Client: My target is an EAL domain-containing protein from Vibrio, possibly just one domain of it: MKVTYNTVDDPVQELVEIDPDGWAFIKYDGFIFKGVYQPIFDRAGRIVAYEGLARITDMDGAVISPEEYLKPIRQNHKGLMLFFLITGKVHFINFSKFSSGSVSLFVNAPPCVFNTLGNISGAIEQLLIRLKMLGIPRESVVYEIMEDSNSEMSLMAQGIENLKQVNIRVALDDFGSMHCDMTRVKRHQVDIVKIDKTLIQNAEENKAQLLEVIEYCRSKNIKIVAEGIETHEQKAQMMKLGIDFFQGYFMGRPTPAKTIIPK

My starting nanobody is: DVQLVESGGGLVQAGGSLRLSCAASGFTFDYYLDYWGRQAPGKGREWVSGIVSTDGGTAYASSVKGRFTISRDNAKNTLYLQMNNLKPEDTALYYCARFVFLKGLRVKDYWGQGTQVTVSS

Predicted starting complex, target first:
């Protein structure tokens, strides 16, 4: 590496491999990192985005969930950043090949990424250059905040603001889970809130919480994704509440990039 | 004043070649991306190829990869696009651009006026 991480350093650039069908993956530290993509639909049933999800296997072919991979490194900011760089590189390269230019890409980002984008000189500029080099409009990118703690919220604020200033959207994941409530929604200045499947699966029991987040987001022009939709009835309930976007196995499962039909 | 001026467009038969040039002047930035875009009649702008000012890293749209080559001559402050094995679908107004970073995280694309490339069957 002839440049530092703070400028144009890309420690994962040399790790990128291309499979026989032309799709990117990375081998690192005894694991293989591939991408799968789950469609997100608007109210009219059109695909408006894909969420990039990691598929991780060891060298023996055993599948490791992203949660299992991340658990031993939760307190290791260098490890979390490297995971983000690896999965993000895979997702951006593949998205650049299968996108028709009218859909967005959601990429999961741990809190330390937002701290870096807010506080490390050159980090935003390097991101923008990399997106331009792939022909990806920056407005098509959504960073989805992974689980954060109360102590991390203040460190992320500048990064979220910097992304907003360059028209890269930010989404808050898992509203209604143990780790995301109205306090997180009000503290982060996000563009999108994703409602966790447990809230949707028990919508009648959770009606007050659902109405609260919907009314707040509407008042702030924040868009809502209902995730984990498994039935027509769940989708119909969320449609009636005025939800903007929909994701779940009823709508479409995560699939490899090769199964996405080119425009 | 900053300026980007394209040249080298024209009419060419399918399978032929053209070399586009883009002369840049008036810029004081050290870190930027130079790129070529194109716009076919009745269509939106399409990104074609880019080159980074510092390390010379390049990228190409899949529709042109292997046929087009981007380069820079830093002494002449000139960007080039060598276009080989041209196809009718390459017919477009080709423009060069420079993507720069301004104060306060503002970004700007400076555009040339473009040069027409027409590929006949």
């Amino acid at each position: 590496m002839k440049v530092t991480y703070n400028t144009v350093d890309d420690p994962v650039q040399e790790l990128v491999e291309i499979d026989p069908d032309g799709w990117a993956f990375i081998k690192y530290d005894g694991f293989i990192f591939k991408g799968v993509y789950q469609p997100i639909f608007d109210r009219a049933g059109r695909i408006v985005a894909y969420e990039g999800l990691a598929r991780i296997t060891d060298m023996d072919g055993a599948v490791i969930s992203p949660e299992e991979y991340l658990k031993p490194i939760r307190q290791n900011h260098k490890g979390l950043m490297l995971f983000f760089l690896i999965t993000g590189k895979v997702h951006f390269i593949n998205f650049s090949k299968f996108s028709s230019g009218s859909v967005s890409l959601f990429v999961n980002a741990p809190p330390c990424v937002f701290n870096t984008l807010g506080n490390i000189s050159g980090a935003i500029e390097q991101l923008l250059i990399r997106l331009k080099m792939l022909g990806i409009p920056r407005e098509s990118v959504v960073y989805e905040i992974m689980e954060d703690s109360n102590s991390e919220m203040s460190l992320m604020a500048q990064g979220i603001e910097n992304l907003k200033q360059v028209n890269i959207r930010v989404a808050l994941d898992d509203f209604g889970s143990m780790h995301c409530d109205m306090t997180r929604v009000k503290r982060h200045q996000v563009d999108i809130v994703k409602i966790d499947k447990t809230l949707i699966q028990n919508a009648e029991e959770n009606k007050a919480q659902l109405l609260e987040v919907i009314e707040y987001c509407r008042s702030k022009n924040i868009k809502i994704v209902a995730e984990g939709i498994e039935t027509h009835e769940q989708k119909a309930q969320m449609m009636k509440l005025g939800i903007d976007f929909f994701q779940g196995y009823f709508m479409g499962r995560p699939t490899p990039a090769k199964t996405i039909i080119p425009k | 004043d900053v300026q980007l001026v394209e040249s080298g467009g024209g009419l060419v038969q399918a399978g032929g070649s053209l070399r586009l040039s883009c002369a840049a002047s008036g810029f004081t930035f050290d870190y930027y991306l130079d790129y070529w875009g194109r716009q076919a009649p009745g269509k939106g702008r399409e990104w074609v190829s880019g080159i980074v000012s510092t390390d010379g890293g390049t990228a190409y749209a899949s529709s042109v990869k292997g046929r087009f080559t981007i380069s820079r001559d830093n002494a002449k402050n000139t960007l080039y696009l060598q276009m080989n094995n041209l196809k009718p679908e390459d017919t477009a107004l080709y423009y060069c651009a420079r993507f720069v970073f301004l104060k306060g995280l503002r970004v700007k694309d400076y555009w040339g006026q473009g040069t027409q490339v027409t590929v006949s069957s």

How does it sit?

Consultant: Mostly against the target helix spanning E125 to M133. Binder residues Y31, L33, V52, A59, F99 and F101 cover a patch formed by target L128, I129, K132 and M133. That lysine also makes a salt bridge with binder D109 and hydrogen bonds with binder Y35 and, through its backbone, W47. In CDR3, L105 reaches target N162 and Q165.

Numbering is sequential along each chain and follows no antibody scheme. All structures and binding changes here are computed predictions, with no laboratory measurement behind them.

Client: What about Y31R+V52Y? Y31 in CDR1 and V52 in CDR2 both touch target I129, and V52 also meets M133.

Consultant: This candidate outperforms the start in silico and becomes the parent, the design that further substitutions build on. R31 forms a salt bridge with target E125, while Y52 rests on I129. The pose shifts, bringing binder W47 against target L134 and binder L105 against target I124. The new charge pair plausibly helps, but neither substitution can take sole credit.

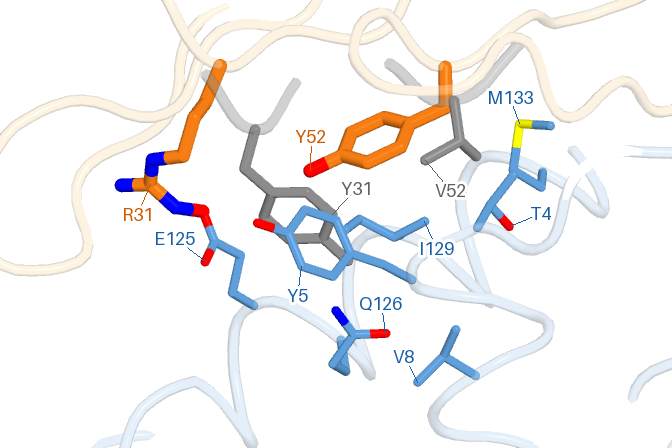
Y31R+V52Y, with old side chains gray, new ones orange, and target residues including E125, I129 and M133 blue. In every panel, a dashed line is a polar contact in that particular model; the text counts only contacts that most of the models share.

Client: And L33M+A59L+F99W? In the parent, CDR1's L33 contacts target K132 and M133, CDR2's A59 contacts M133, and CDR3's F99 contacts L128 and K132.

Consultant: It is a far poorer predicted binder, so the parent stays. No reliable pose emerges from which to read contacts. The larger side chains at 59 and 99 may crowd the helix.

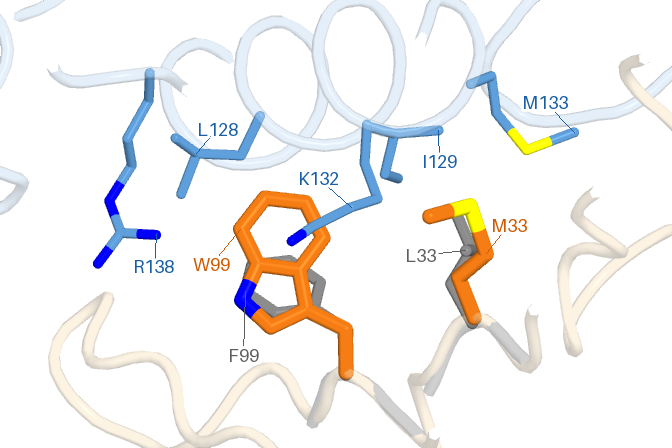
F99W and L33M laid onto the parent's pose, beside target L128, K132 and M133.

Client: How does A59V+L105Y+V107Q fare? A59 sits on target M133, L105 lies against I124, N162 and Q165, and V107 in CDR3 grazes L128 and R138.

Consultant: The predicted effect is strongly negative, and the candidate is dropped. Its placement is uncertain. Extra bulk or polarity at these aliphatic positions might fit badly, but the effects cannot be separated.

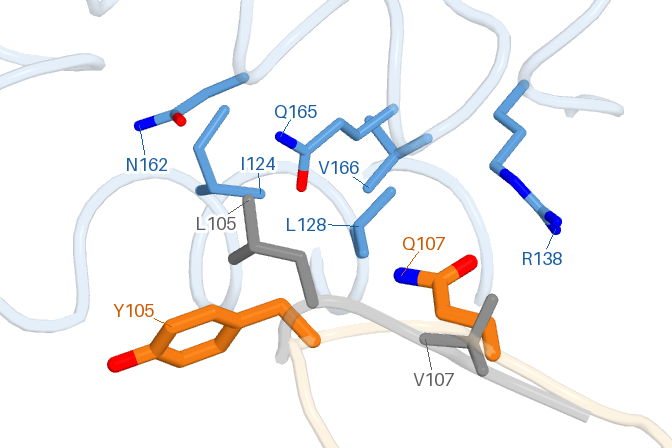
L105Y and V107Q on the parent's pose, with target I124, L128, R138, N162 and Q165.

Client: What happens with G50S+D55Q+F99D? In CDR2, G50 just brushes target M133 and D55 has no consistent partner, while F99 leans on target L128 and K132.

Consultant: The combination is predicted to be very damaging and is not kept. It yields no dependable binding mode. Replacing an aromatic ring with a carboxylate beside a target leucine could sacrifice hydrophobic contact, though the CDR2 changes may matter too.

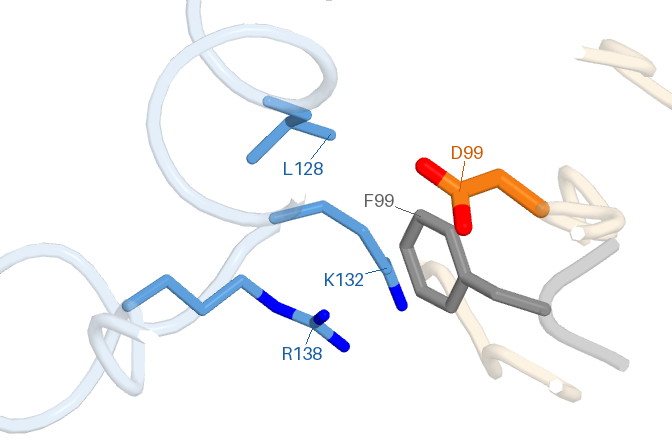
F99D with target L128, K132 and R138.

Client: Take F99I+V107D. F99 covers target L128 and K132, and V107 lightly touches L128 and R138.

Consultant: It underperforms the parent by a wide margin in silico and is set aside. The nanobody cannot be placed with confidence. An aspartate near target K132 and R138 looks chemically sensible, but that opportunity is apparently not enough here.

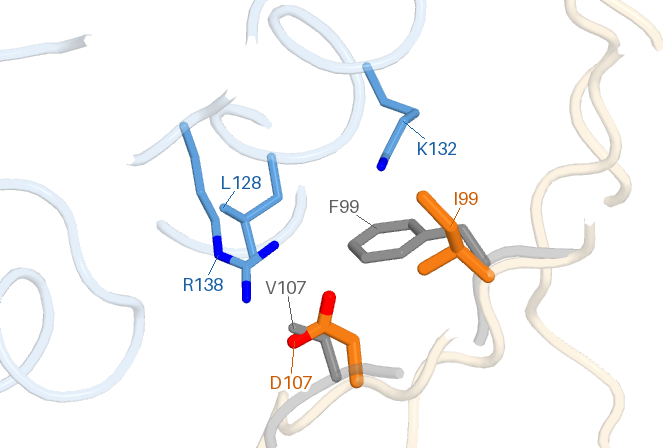
F99I+V107D superimposed on the parent's pose, near target L128, K132 and R138.

Client: And L33Y+F99I+V107D? That is the same pair plus a change at L33, which touches target K132 and M133.

Consultant: This is predicted to improve binding, and all three substitutions enter the parent. In a shifted pose, Y33 spans target V8, I129 and M133, I99 lies against K132, and D107 forms salt bridges with K132 and R138.

Elsewhere, binder Y52 gains a hydrogen bond to target E125, and framework K65 pairs with target E14. Binder Y35 moves from target K132 to M133, while W47 loses its hydrogen bond to the K132 backbone and its contact with L134.

Only L33Y separates this candidate from the previous one, so it makes the difference in this background. The tyrosine may favor a pose in which D107 reaches both positive charges. Whether it would help without the other two is unknown.

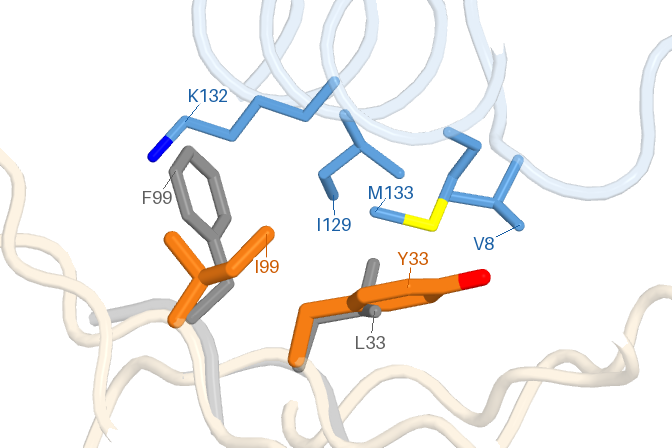
L33Y and F99I, with the old binder laid onto the new pose, beside target V8, I129, K132 and M133.

Client: What about R31Y+D107I? R31 pairs with target E125, and D107 with K132 and R138.

Consultant: Predicted binding is severely impaired, so the parent stands. There is no trustworthy pose, but neither new side chain can form a salt bridge. Losing those charge pairs is the likely cause, with each one's share unclear.

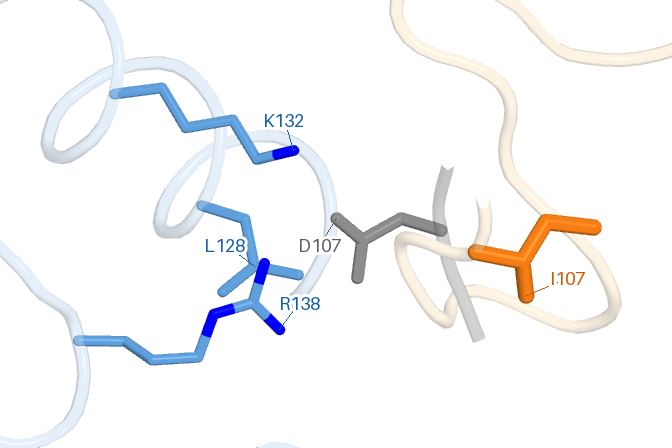
D107I on the parent's pose, with target L128, K132 and R138.

Client: How about L105F alone? L105 now rests on target N162, Q165 and V166.

Consultant: It is a poorer predicted binder, and leucine stays. F105 keeps those neighbors and adds target I124, so the contacts do not explain the decline. Perhaps the rigid ring suits this surface less well than a smaller, branched chain.

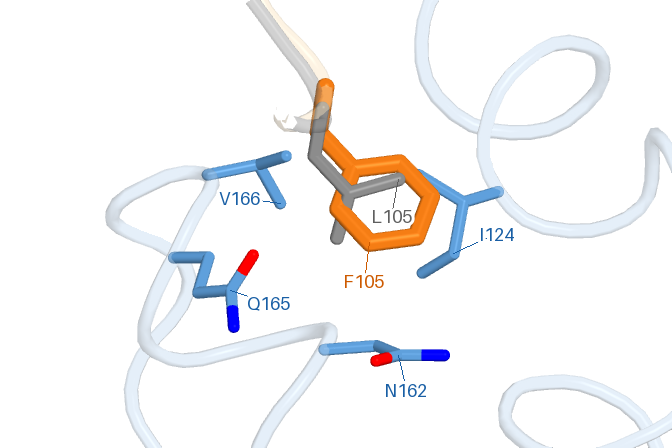
L105F among target I124, N162, Q165 and V166.

Client: And D107T, at the aspartate that bridges target K132 and R138?

Consultant: It underperforms heavily in silico, and D107 is retained. No convincing pose remains. Threonine is small and polar but uncharged, so this single substitution suggests that the present interface depends on the negative charge.

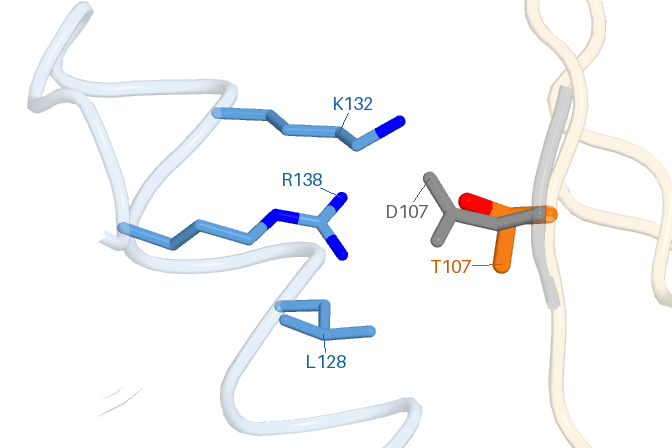
D107T laid onto the parent's pose, near target L128, K132 and R138.

Client: What of R31Y+D107V? It restores two starting residues where the parent pairs with target E125, K132 and R138.

Consultant: The predicted effect is large and negative, leaving the parent unchanged. The binding mode is unresolved. Residues that the starting pose accommodates may no longer suit an interface rearranged around salt bridges. Since changing D107 alone is already so damaging, this says little about R31 itself.

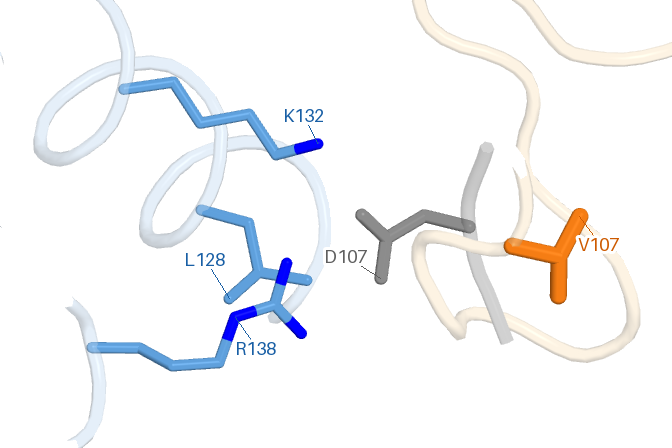
D107V superimposed on the parent's pose, beside target L128, K132 and R138.

Client: How does Y52N do? Y52 hydrogen-bonds to target E125 and lies against I129.

Consultant: It is predicted to be tolerated, with essentially no change, so the parent keeps tyrosine. N52 only skims target Q126 and I129, and binder Y33 loses contact with target V8. The ring and its hydrogen bond therefore seem dispensable here.

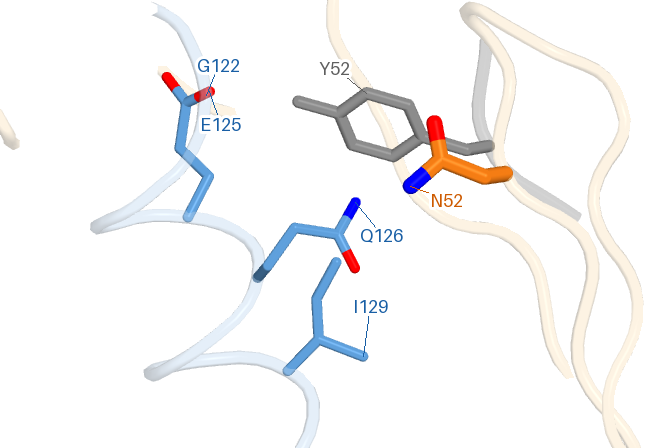
Y52N with target G122, E125, Q126 and I129.

Client: And T54I? T54, in CDR2, makes no lasting contact with the target.

Consultant: It is predicted to be advantageous and is carried into the parent. I54 has no regular target partner either, so direct contacts do not account for the gain. An effect on the loop's shape is possible, but speculative.

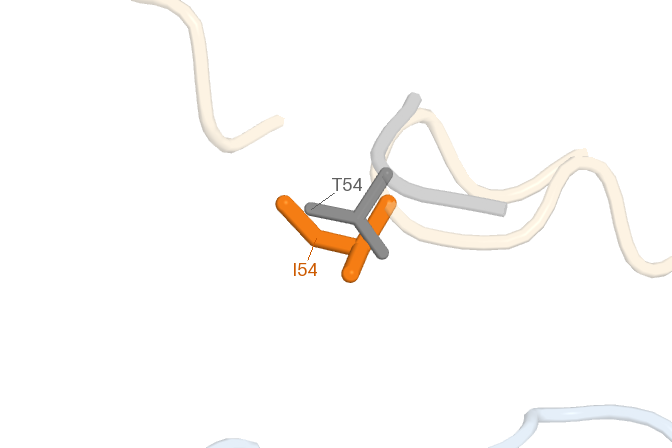
T54I, with no target residue close enough to be drawn.

Client: What about G104A? G104, in CDR3, only brushes target Q165.

Consultant: The predicted effect is neutral, and glycine stays. A104 makes the same glancing contact, which suggests there is room for a methyl group but little for it to gain.

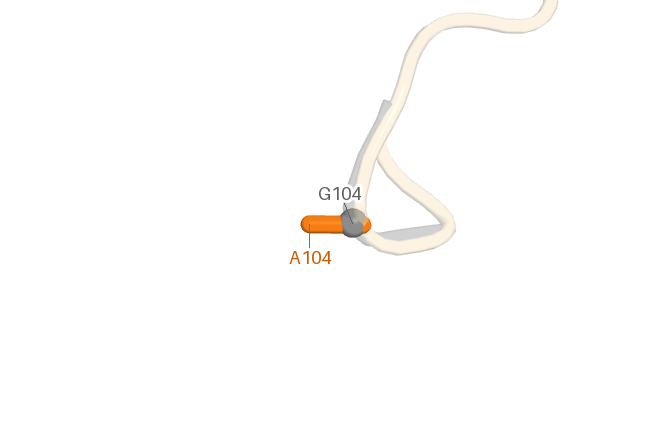
G104A, with no target residue near enough to show.

Client: And D55R? D55 now lightly touches the target loop at N6, T7 and V8.

Consultant: That gives a much poorer predicted binder, so the aspartate remains. R55 finds no stable partner, and binder Y52 loses its hydrogen bond to target E125. Given that Y52N is tolerated, that loss is unlikely to be the whole explanation. The longer, oppositely charged side chain may unsettle CDR2.

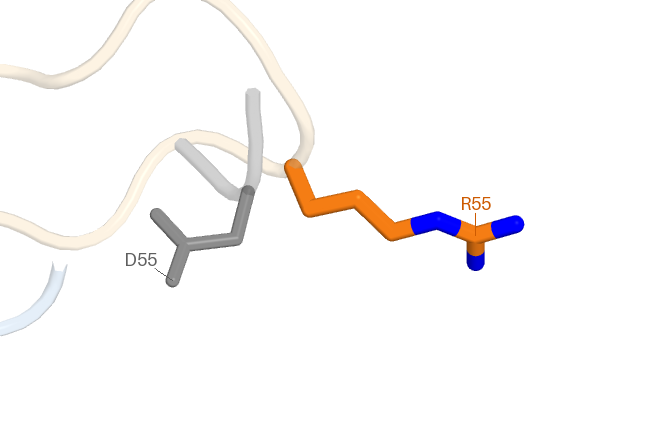
D55R, with the old binder laid onto the new pose and no target residue close enough to draw.

Client: Which design comes out best overall?

Consultant: The one carrying Y31R+L33Y+V52Y+T54I+F99I+V107D. It far outperforms the start in silico, and its interface is predicted with confidence.

Its sequence is: DVQLVESGGGLVQAGGSLRLSCAASGFTFDRYYDYWGRQAPGKGREWVSGIYSIDGGTAYASSVKGRFTISRDNAKNTLYLQMNNLKPEDTALYYCARIVFLKGLRDKDYWGQGTQVTVSS

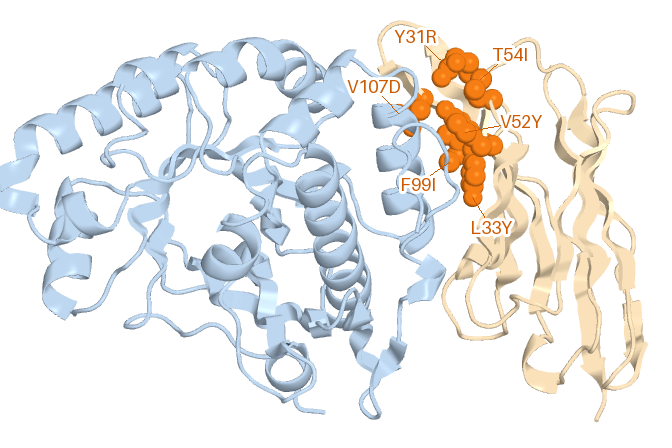
The final complex, with the target pale blue, the binder pale orange, and side chains that differ from the start as orange spheres.

Client: So what does this target want from a binder?

Consultant: The predictions favor hydrophobic cover on the central helix, flanked by complementary charges. The clearest preference is for an acidic side chain at binder position 107, facing target K132 and R138, with binder D109 also engaging K132. Binder R31 and K65 meet target E125 and E14, although their individual contributions are not isolated.

For the cover, they favor tyrosine at 33 across target V8, I129 and M133, in combination with I99 and D107. Binder W47 adds contact with target M133, and F101 with E125 and I129. Leucine is preferred to phenylalanine at 105, against target N162, Q165 and V166. Isoleucine is favored at 54 for unclear reasons, while 52 accepts asparagine and 104 accepts alanine.

They argue against removing the charge at 107, placing arginine at 55, or introducing F99I+V107D without L33Y. Both combinations that enlarge A59 also fare badly, though the blame there cannot be assigned.